# Tuning a minibinder against ribosomal protein uL22

The target was uL22, a protein of the bacterial large ribosomal subunit: MLSVARARFLRITPRKLRVVADLVRGRTVAQAIVILDHTPKHGSAVLKKILKSAQTSAQIKDPAAKPEELRIATLTVDGGPVLKRWMPRAHGRATPIIKRTAHAVVELEKESAPEPKARIAK

The starting design was a 68-residue minibinder: GHGNPGGPKDPEDEEDLNELEKAASKPPEELSEAAREAIILFLEAMIKEYDLSDEQIARARAAIARLQ

A model of the two together, with the target as the first chain:
Amino acid sequence: MLSVARARFLRITPRKLRVVADLVRGRTVAQAIVILDHTPKHGSAVLKKILKSAQTSAQIKDPAAKPEELRIATLTVDGGPVLKRWMPRAHGRATPIIKRTAHAVVELEKESAPEPKARIAK
Amino acid sequence: GHGNPGGPKDPEDEEDLNELEKAASKPPEELSEAAREAIILFLEAMIKEYDLSDEQIARARAAIARLQ
């Protein structure tokens, strides 16, 4: 493990974040960013920020590390607390809105062996 | 792990589906093989893991078919 980054209280459901996480787990940071550019921004923006934070931490420890050489070794998604909101409506009504949150942890390793599997052709 | 059938729909799901439909309607030369596969895999996962309405599921399947 070269670096760890985590984010808590993300404004996205754990189910949605797990969908995005499953697409990028085990890939290099470079590959993951390409994939995230084509997924819905609610999950992709969150994961991009976490990945870039982990990449920065990894490059502090190994300045020669490139995104193509950093593999996502661990990407975990846990449920966070539920937030309750109210949306104002016409005629003085309000609609209850329930916002789920998620927590994520990313661990990067420097890739020194061939990728385990290429799921998406280049 | 799916929620109740016919329960309240998450408005963010509609936003996510709209973004994927927009991406799926790009010209083929604008979508790499990696992008196409990612969009398809995400749409398939939405059908399986999200609590989508029948209309949303039909839209997701149509987008997959358009990319395949």
């Amino acid at each position: 493990m070269l670096s760890v980054a985590r984010a808590r209280f993300l404004r996205i459901t754990p189910r949605k974040l797990r969908v995005v996480a499953d697409l990028v787990r085990g890939r290099t940071v470079a590959q993951a960013i390409v994939i995230l550019d084509h997924t819905p921004k609610h999950g992709s923006a969150v994961l991009k920020k976490i990945l870039k934070s982990a990449q920065t931490s990894a490059q502090i420890k190994d300045p020669a590390a490139k995104p193509e050489e950093l593999r996502i070794a661990t990407l975990t998604v846990d449920g966070g607390p539920v937030l309750k909101r109210w949306m104002p409506r016409a005629h003085g009504r309000a609609t209850p809105i329930i916002k789920r949150t998620a927590h994520a942890v990313v661990e990067l390793e420097k890739e020194s062996a061939p990728e385990p599997k290429a799921r998406i052709a280049k | 792990g799916h929620g109740n059938p016919g329960g309240p729909k998450d408005p963010e799901d509609e936003e996510d589906l709209n973004e994927l439909e927009k991406a799926a309607s790009k010209p083929p030369e604008e979508l790499s093989e990696a992008a196409r596969e990612a969009i398809i895999l995400f749409l398939e996962a939405m059908i399986k893991e999200y609590d989508l309405s029948d209309e949303q599921i039909a839209r997701a399947r149509a987008a997959i078919a358009r990319l395949q």

The site combined a hydrophobic patch on the target (V19, V20, L23 and P40) with a basic and polar rim (R15, K16, H38, K41 and H42). The binder's second helix lay across the patch, while its acidic first helix and the preceding loop faced the rim.

All structures and binding effects here were computed, not measured. Each trial was compared with the working design, the best sequence up to that point.

## Trial 1: D16->R and L41->F

Replacing binder D16 with arginine and L41 with phenylalanine sharply lowered predicted affinity. D16 had rested on target P40 and hydrogen-bonded to H42, while L41 had touched target L23. The variant could not be placed reliably. A positive charge may have suited the basic rim poorly, but this trial could not separate the replacements.

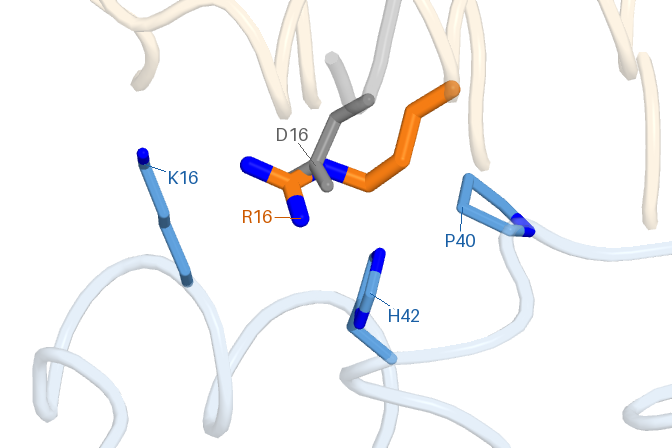
D16->R near target K16, P40 and H42, with the old side chain gray, the new one orange and target residues blue. Each close-up shows one of several predicted models, with close polar atoms joined by dashes; the text follows the consensus of the predictions, so the two can differ.

## Trial 2: L31->R and E33->V

Computed binding hardly moved with L31->R and E33->V. The binder's loop residue L31 had only grazed target H38, and E33, on the second helix, had no consistent partner. Neither new side chain engaged the target, so the starting design stayed.

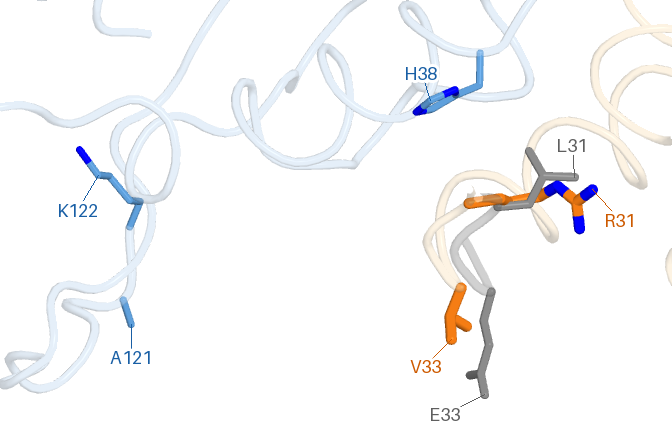
L31->R and E33->V with target H38, A121 and K122.

## Trial 3: A38->V and L41->F

Together, A38->V and L41->F were predicted to boost binding greatly. On the binder's second helix, A38 had scarcely reached target L23 and I35, whereas valine packed against I35 and H38. F41 kept the leucine's contact with target L23. The binder shifted, and its E12 lost a salt bridge to target K16.

Larger nonpolar side chains probably filled the interface better, though neither could be credited alone. The result also made D16->R the likelier cause of the first trial's drop. Both replacements entered the working design.

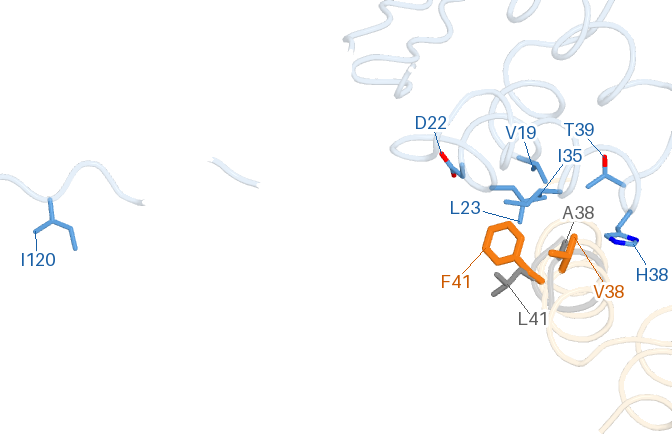
A38->V and L41->F among target V19, L23, I35 and H38.

## Trial 4: F42->W

Predicted affinity was lower with F42->W. Binder F42 sat centrally, against target V19, V20, T39 and P40. Tryptophan kept those contacts, reached L23 and hydrogen-bonded to T39. Binder E37 and V38 also met target I120, but V38 left target I35 and A45 left target V19. The larger ring may have disturbed its neighbors' fit, and phenylalanine stayed.

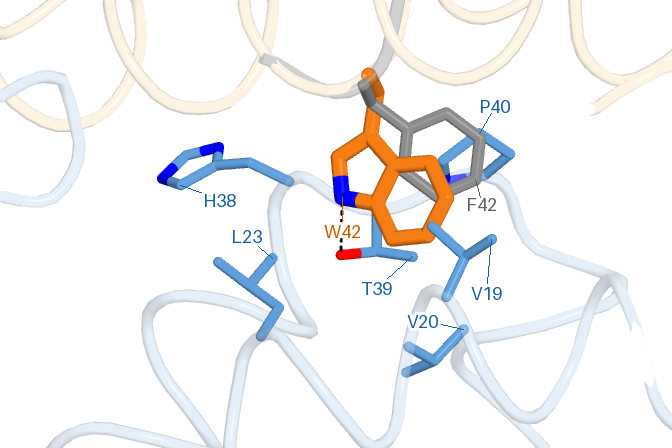
F42->W beside target V19, V20, L23, T39 and P40, with the old binder laid onto the new pose.

## Trial 5: E12->R

With E12->R, computed binding went up. The glutamate, on the binder's first helix, had been resting against target H42 without its original salt bridge. Arginine kept the H42 contact and added a hydrogen bond to the backbone of target R11. Its long side chain can donate to a backbone carbonyl, which plausibly explained the gain. R12 was carried forward.

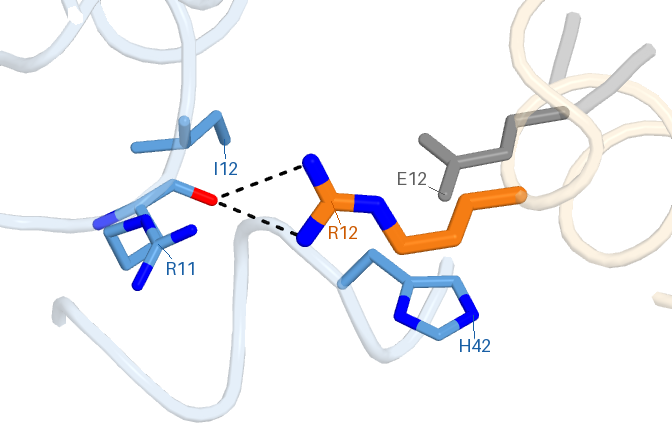
E12->R with target R11, I12 and H42.

## Trial 6: E19->Y

The replacement E19->Y was predicted to diminish binding severely. Binder E19 had hydrogen-bonded to the backbone of target K41. Tyrosine bonded to the backbone of target D37 instead and lay against T39 and P40. Although binder R12 gained a hydrogen bond to target H42, E15 and D16 lost their hold on that histidine. The ring seemed to unsettle the first helix, and it was not kept.

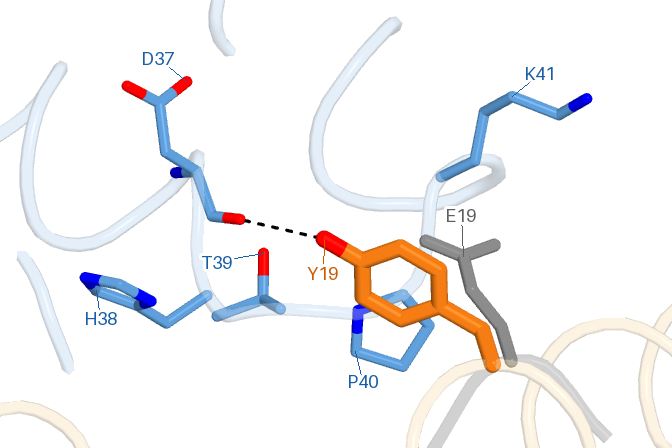
E19->Y beside target D37, T39, P40 and K41.

## Trial 7: E37->R

Reversing a charge with E37->R left predicted affinity essentially unchanged. Neither side chain at this position on the binder's second helix held a lasting contact with the target, so E37 remained.

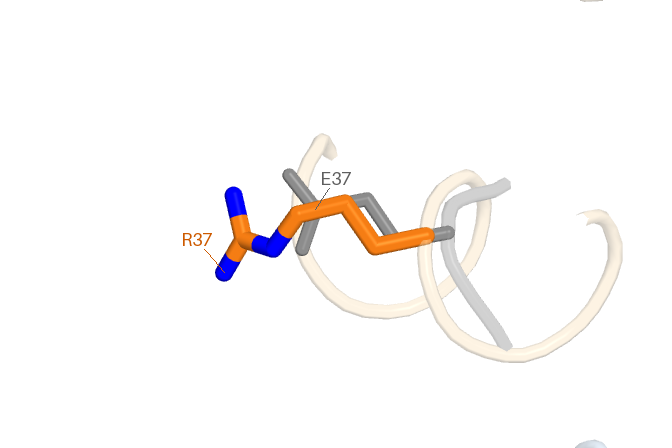
E37->R, with no target residue close enough to be drawn.

## Trial 8: A45->I

Computed binding fell steeply with A45->I. Binder A45, on the second helix, had fitted against target V19, and the isoleucine variant yielded no dependable arrangement of the complex. There was probably too little room for a branched side chain, so alanine stayed.

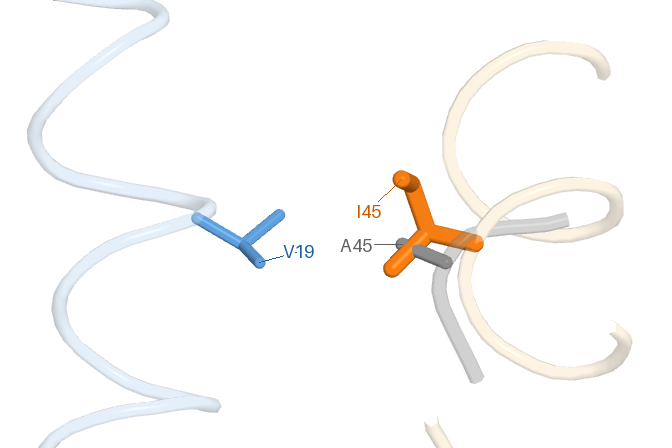
A45->I facing target V19.

## Trial 9: A35->Q

Predicted affinity was far lower after A35->Q. This alanine, also on the binder's second helix, had packed against target H38. With glutamine, the binder's placement became uncertain. A longer, polar side chain may have crowded a close approach to the histidine, and it was rejected.

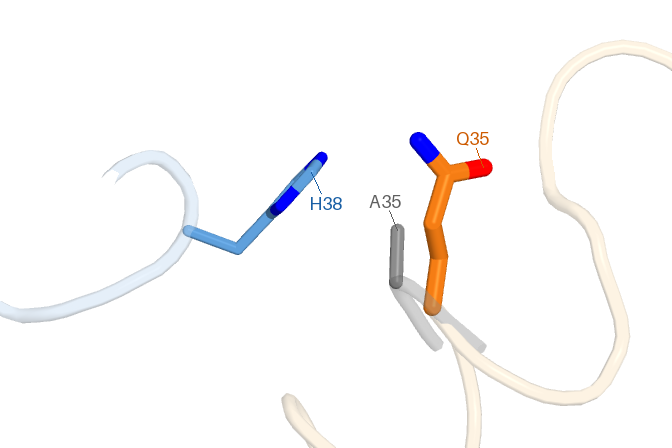
A35->Q facing target H38.

## Trial 10: A34->L

The neighboring replacement, A34->L, was predicted to boost binding. Binder A34 had lacked a stable partner, but leucine reached I120 near the target's C-terminus. Binder E37, V38 and F41 now packed against I120 as well. The leucine appeared to complete a largely nonpolar cradle for that isoleucine, and it joined the working design.

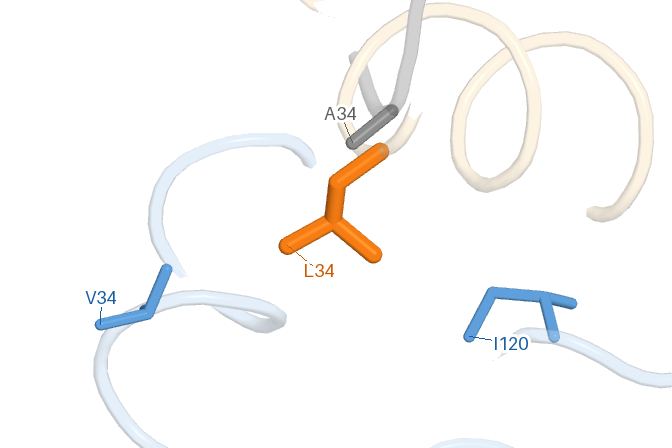
A34->L with target V34 and I120.

## Trial 11: E37->R alongside L34

Repeated in the new working design, E37->R again made little difference to computed binding. Binder E37 now had a salt bridge to target R119, along with packing and a backbone hydrogen bond at I120. Arginine lost all of these, and binder L34 and V38 also parted from I120. The contacts did not explain why so little changed. E37 was retained.

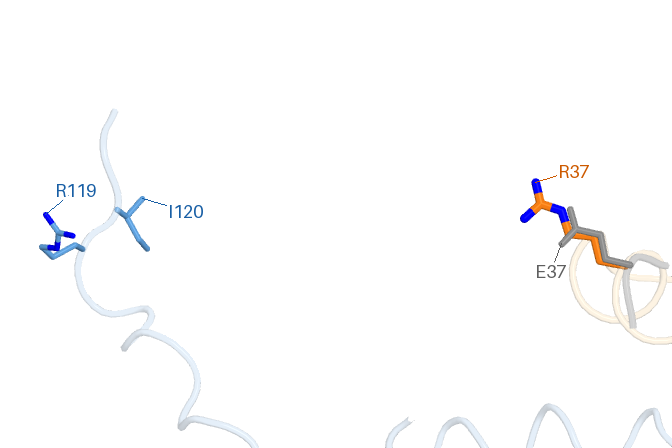
E37->R next to target R119 and I120.

## Trial 12: E37->A and V38->A

Trimming both side chains, with E37->A and V38->A, sent computed binding far down. Binder A37 lost the glutamate's contacts with target R119 and I120, while A38 kept only target I35, giving up H38 and I120. The binder shifted, and its L34 and F41 also left I120.

Since losing E37's contacts had just been tolerated, removing the valine was the likelier cause, though it was not tested alone. Neither replacement was kept.

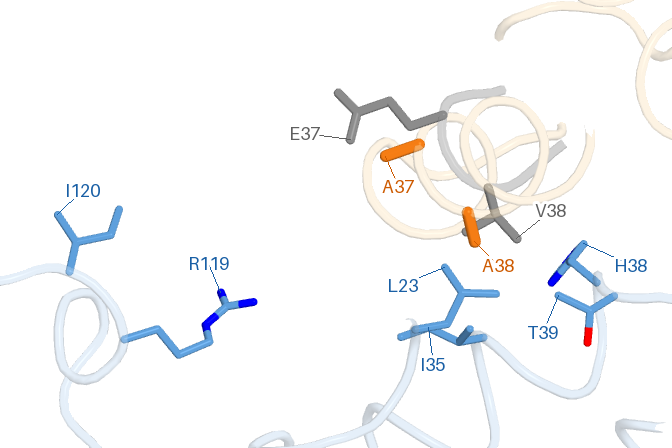
E37->A and V38->A near target I35, H38, R119 and I120.

## Trial 13: I39->R

Predicted affinity held level with I39->R. The isoleucine, on the binder's second helix, had only brushed target H38. Arginine packed against that residue and hydrogen-bonded to its backbone, while binder E19 stopped packing on target K41. The gains and losses may have canceled, and I39 stayed.

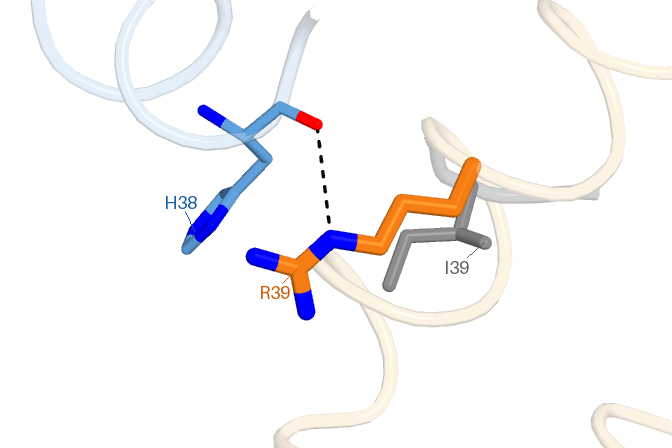
I39->R beside target H38.

## Trial 14: E37->R and I39->R

Combining E37->R and I39->R produced no clear change in computed binding. Binder R39 hydrogen-bonded to both the backbone and side chain of target H38, while R37 gave up the glutamate's contacts with target R119 and I120. Replacements that were neutral separately remained so together, and the working design stood.

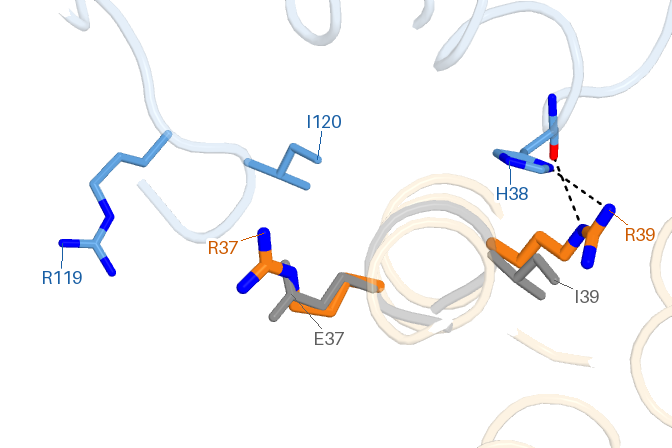
E37->R and I39->R with target H38, R119 and I120.

## Trial 15: E37->R and E55->A

With E37->R and E55->A, predicted affinity was about the same. Binder R37 again failed to engage the target, and F41 lost touch with target I120. Position 55, on the binder's third helix, stayed out of the interface with either side chain. Neither replacement was adopted.

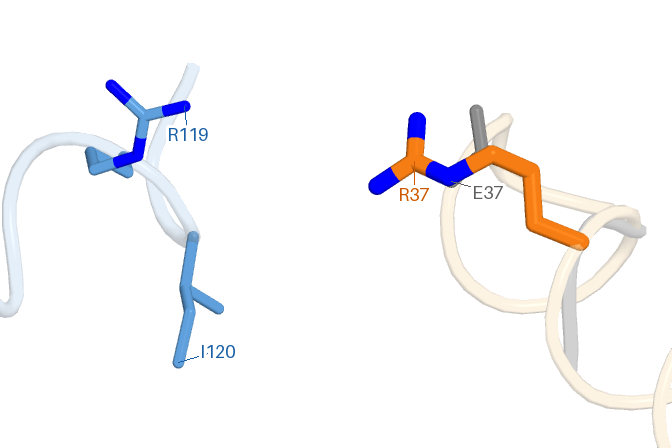
E37->R near target R119 and I120.

## Trial 16: D10->I and E15->D

The pair D10->I and E15->D was predicted to diminish binding greatly. Binder D10 had formed a salt bridge from its loop to target K16, and E15 had packed against and hydrogen-bonded to target H42. Neither new residue held a contact, and binder D16 also left H42. Isoleucine cannot pair with a charge, and aspartate was probably too short for the histidine. Either loss could have driven the drop, and both original residues stayed.

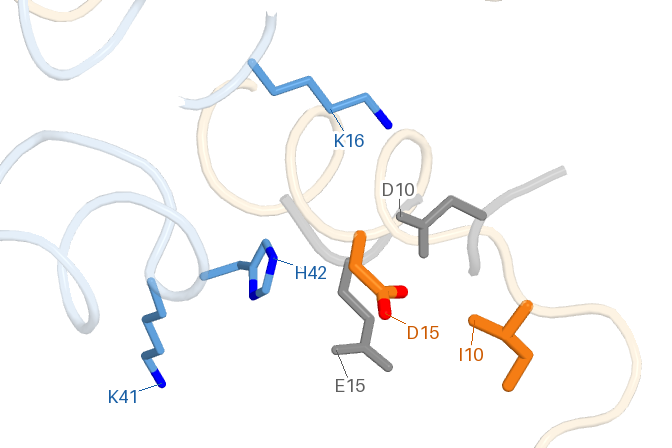
D10->I and E15->D with target K16, K41 and H42.

## Trial 17: Y50->Q

Computed binding dropped heavily with Y50->Q. Binder Y50, in the loop after the second helix, had packed against target K16. The glutamine variant gave no trustworthy model of the complex and was discarded. An aromatic ring can lie along a lysine's hydrocarbon stem, a surface that glutamine presumably covered poorly.

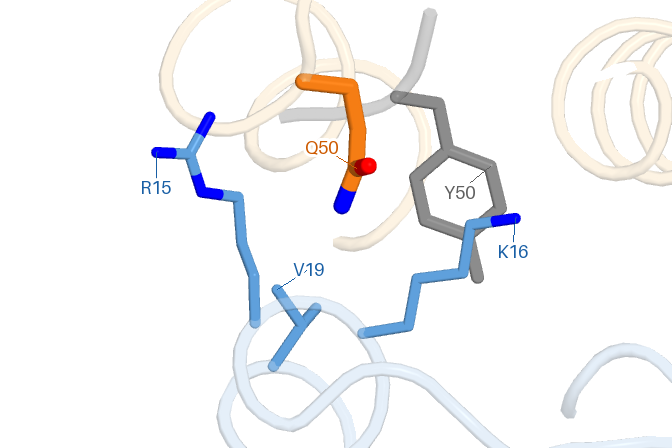
Y50->Q near target R15, K16 and V19.

## Trial 18: Y50->I

Predicted affinity was lower with Y50->I, though the loss was smaller than with glutamine. Isoleucine packed against target R15 and K16. That lysine's salt bridge to binder D10 gave way to one with D16, and binder E15 lost target H42. Nonpolar bulk seemed a partial substitute for the ring, so Y50 remained.

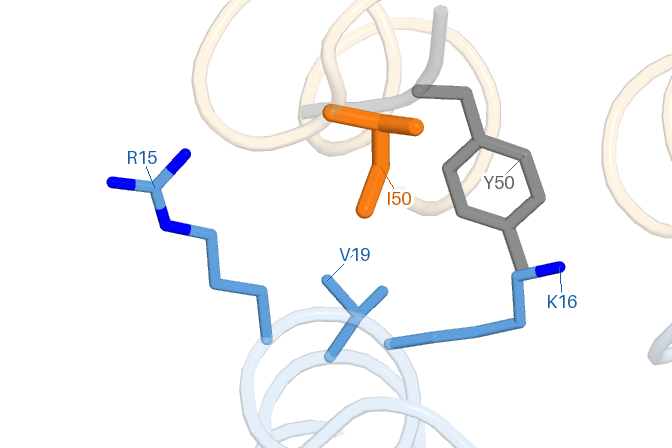
Y50->I near target R15, K16 and V19.

## Trial 19: R12->L

Computed binding went down with R12->L. Leucine at binder position 12 still touched target H42 but could not make the hydrogen bond to the backbone of target R11. New hydrogen bonds elsewhere, from binder D16 to target H42 and binder E49 to target R15, did not compensate. Glutamate and leucine both lacked the R11 bond, suggesting that it underlay the advantage of arginine, which was kept.

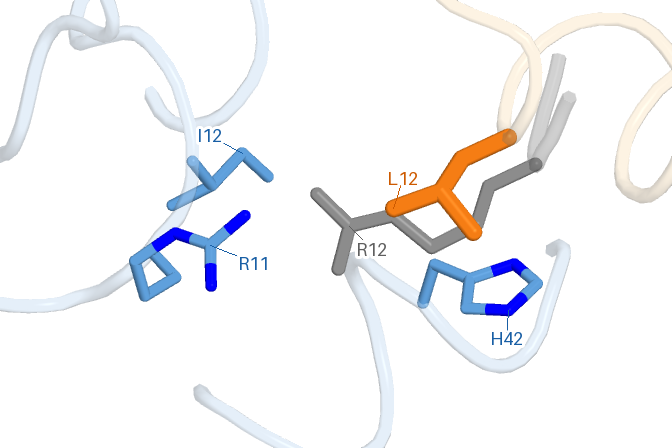
R12->L with target R11, I12 and H42.

## The final design

The best design carried E12->R, A34->L, A38->V and L41->F. Its interface was modelled with confidence, and its predicted affinity was far higher than that of the starting design.

Its sequence was: GHGNPGGPKDPRDEEDLNELEKAASKPPEELSELAREVIIFFLEAMIKEYDLSDEQIARARAAIARLQ

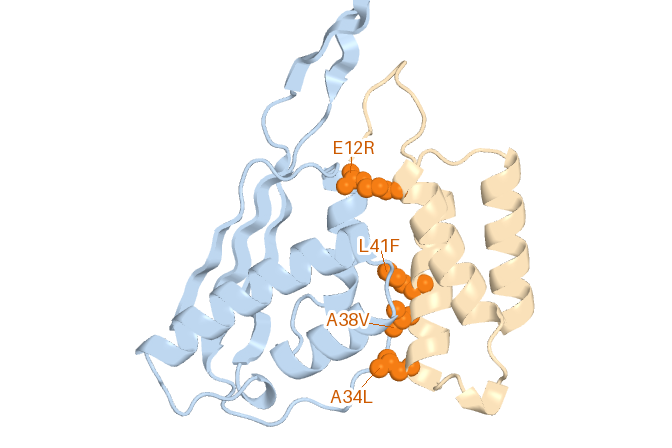
The final complex, with the target pale blue, the binder pale orange and side chains that differ from the start as orange spheres.

## What uL22 wants from a binder

The predictions favored a closely fitted nonpolar face on the binder's second helix. F42 covered target V19, V20, T39 and P40, while V38 met target I35 and H38, and F41 met target L23. Leucine at binder position 34 extended that face to target I120. Binder positions 35 and 45 did best as alanine, against target H38 and V19, and position 50 favored an aromatic ring against target K16.

At the rim, the predictions favored acidic side chains with the right reach: binder D10 and D13 at target K16, E15 and D16 at target H42, and E19 at the backbone of target K41. Several were changed only in pairs, and D13 never, so their individual shares remained uncertain. Binder position 12 was the exception, preferring an arginine that reached the backbone of target R11.

The replacements to avoid, by these predictions, were added bulk at binder positions 19, 35, 42 and 45, loss of the ring at 50, and probably a smaller residue at 38 or a positive charge at 16. Arginine at binder position 37 or 39 changed contacts without changing computed binding, so a salt bridge or hydrogen bond was not by itself evidence of a better design.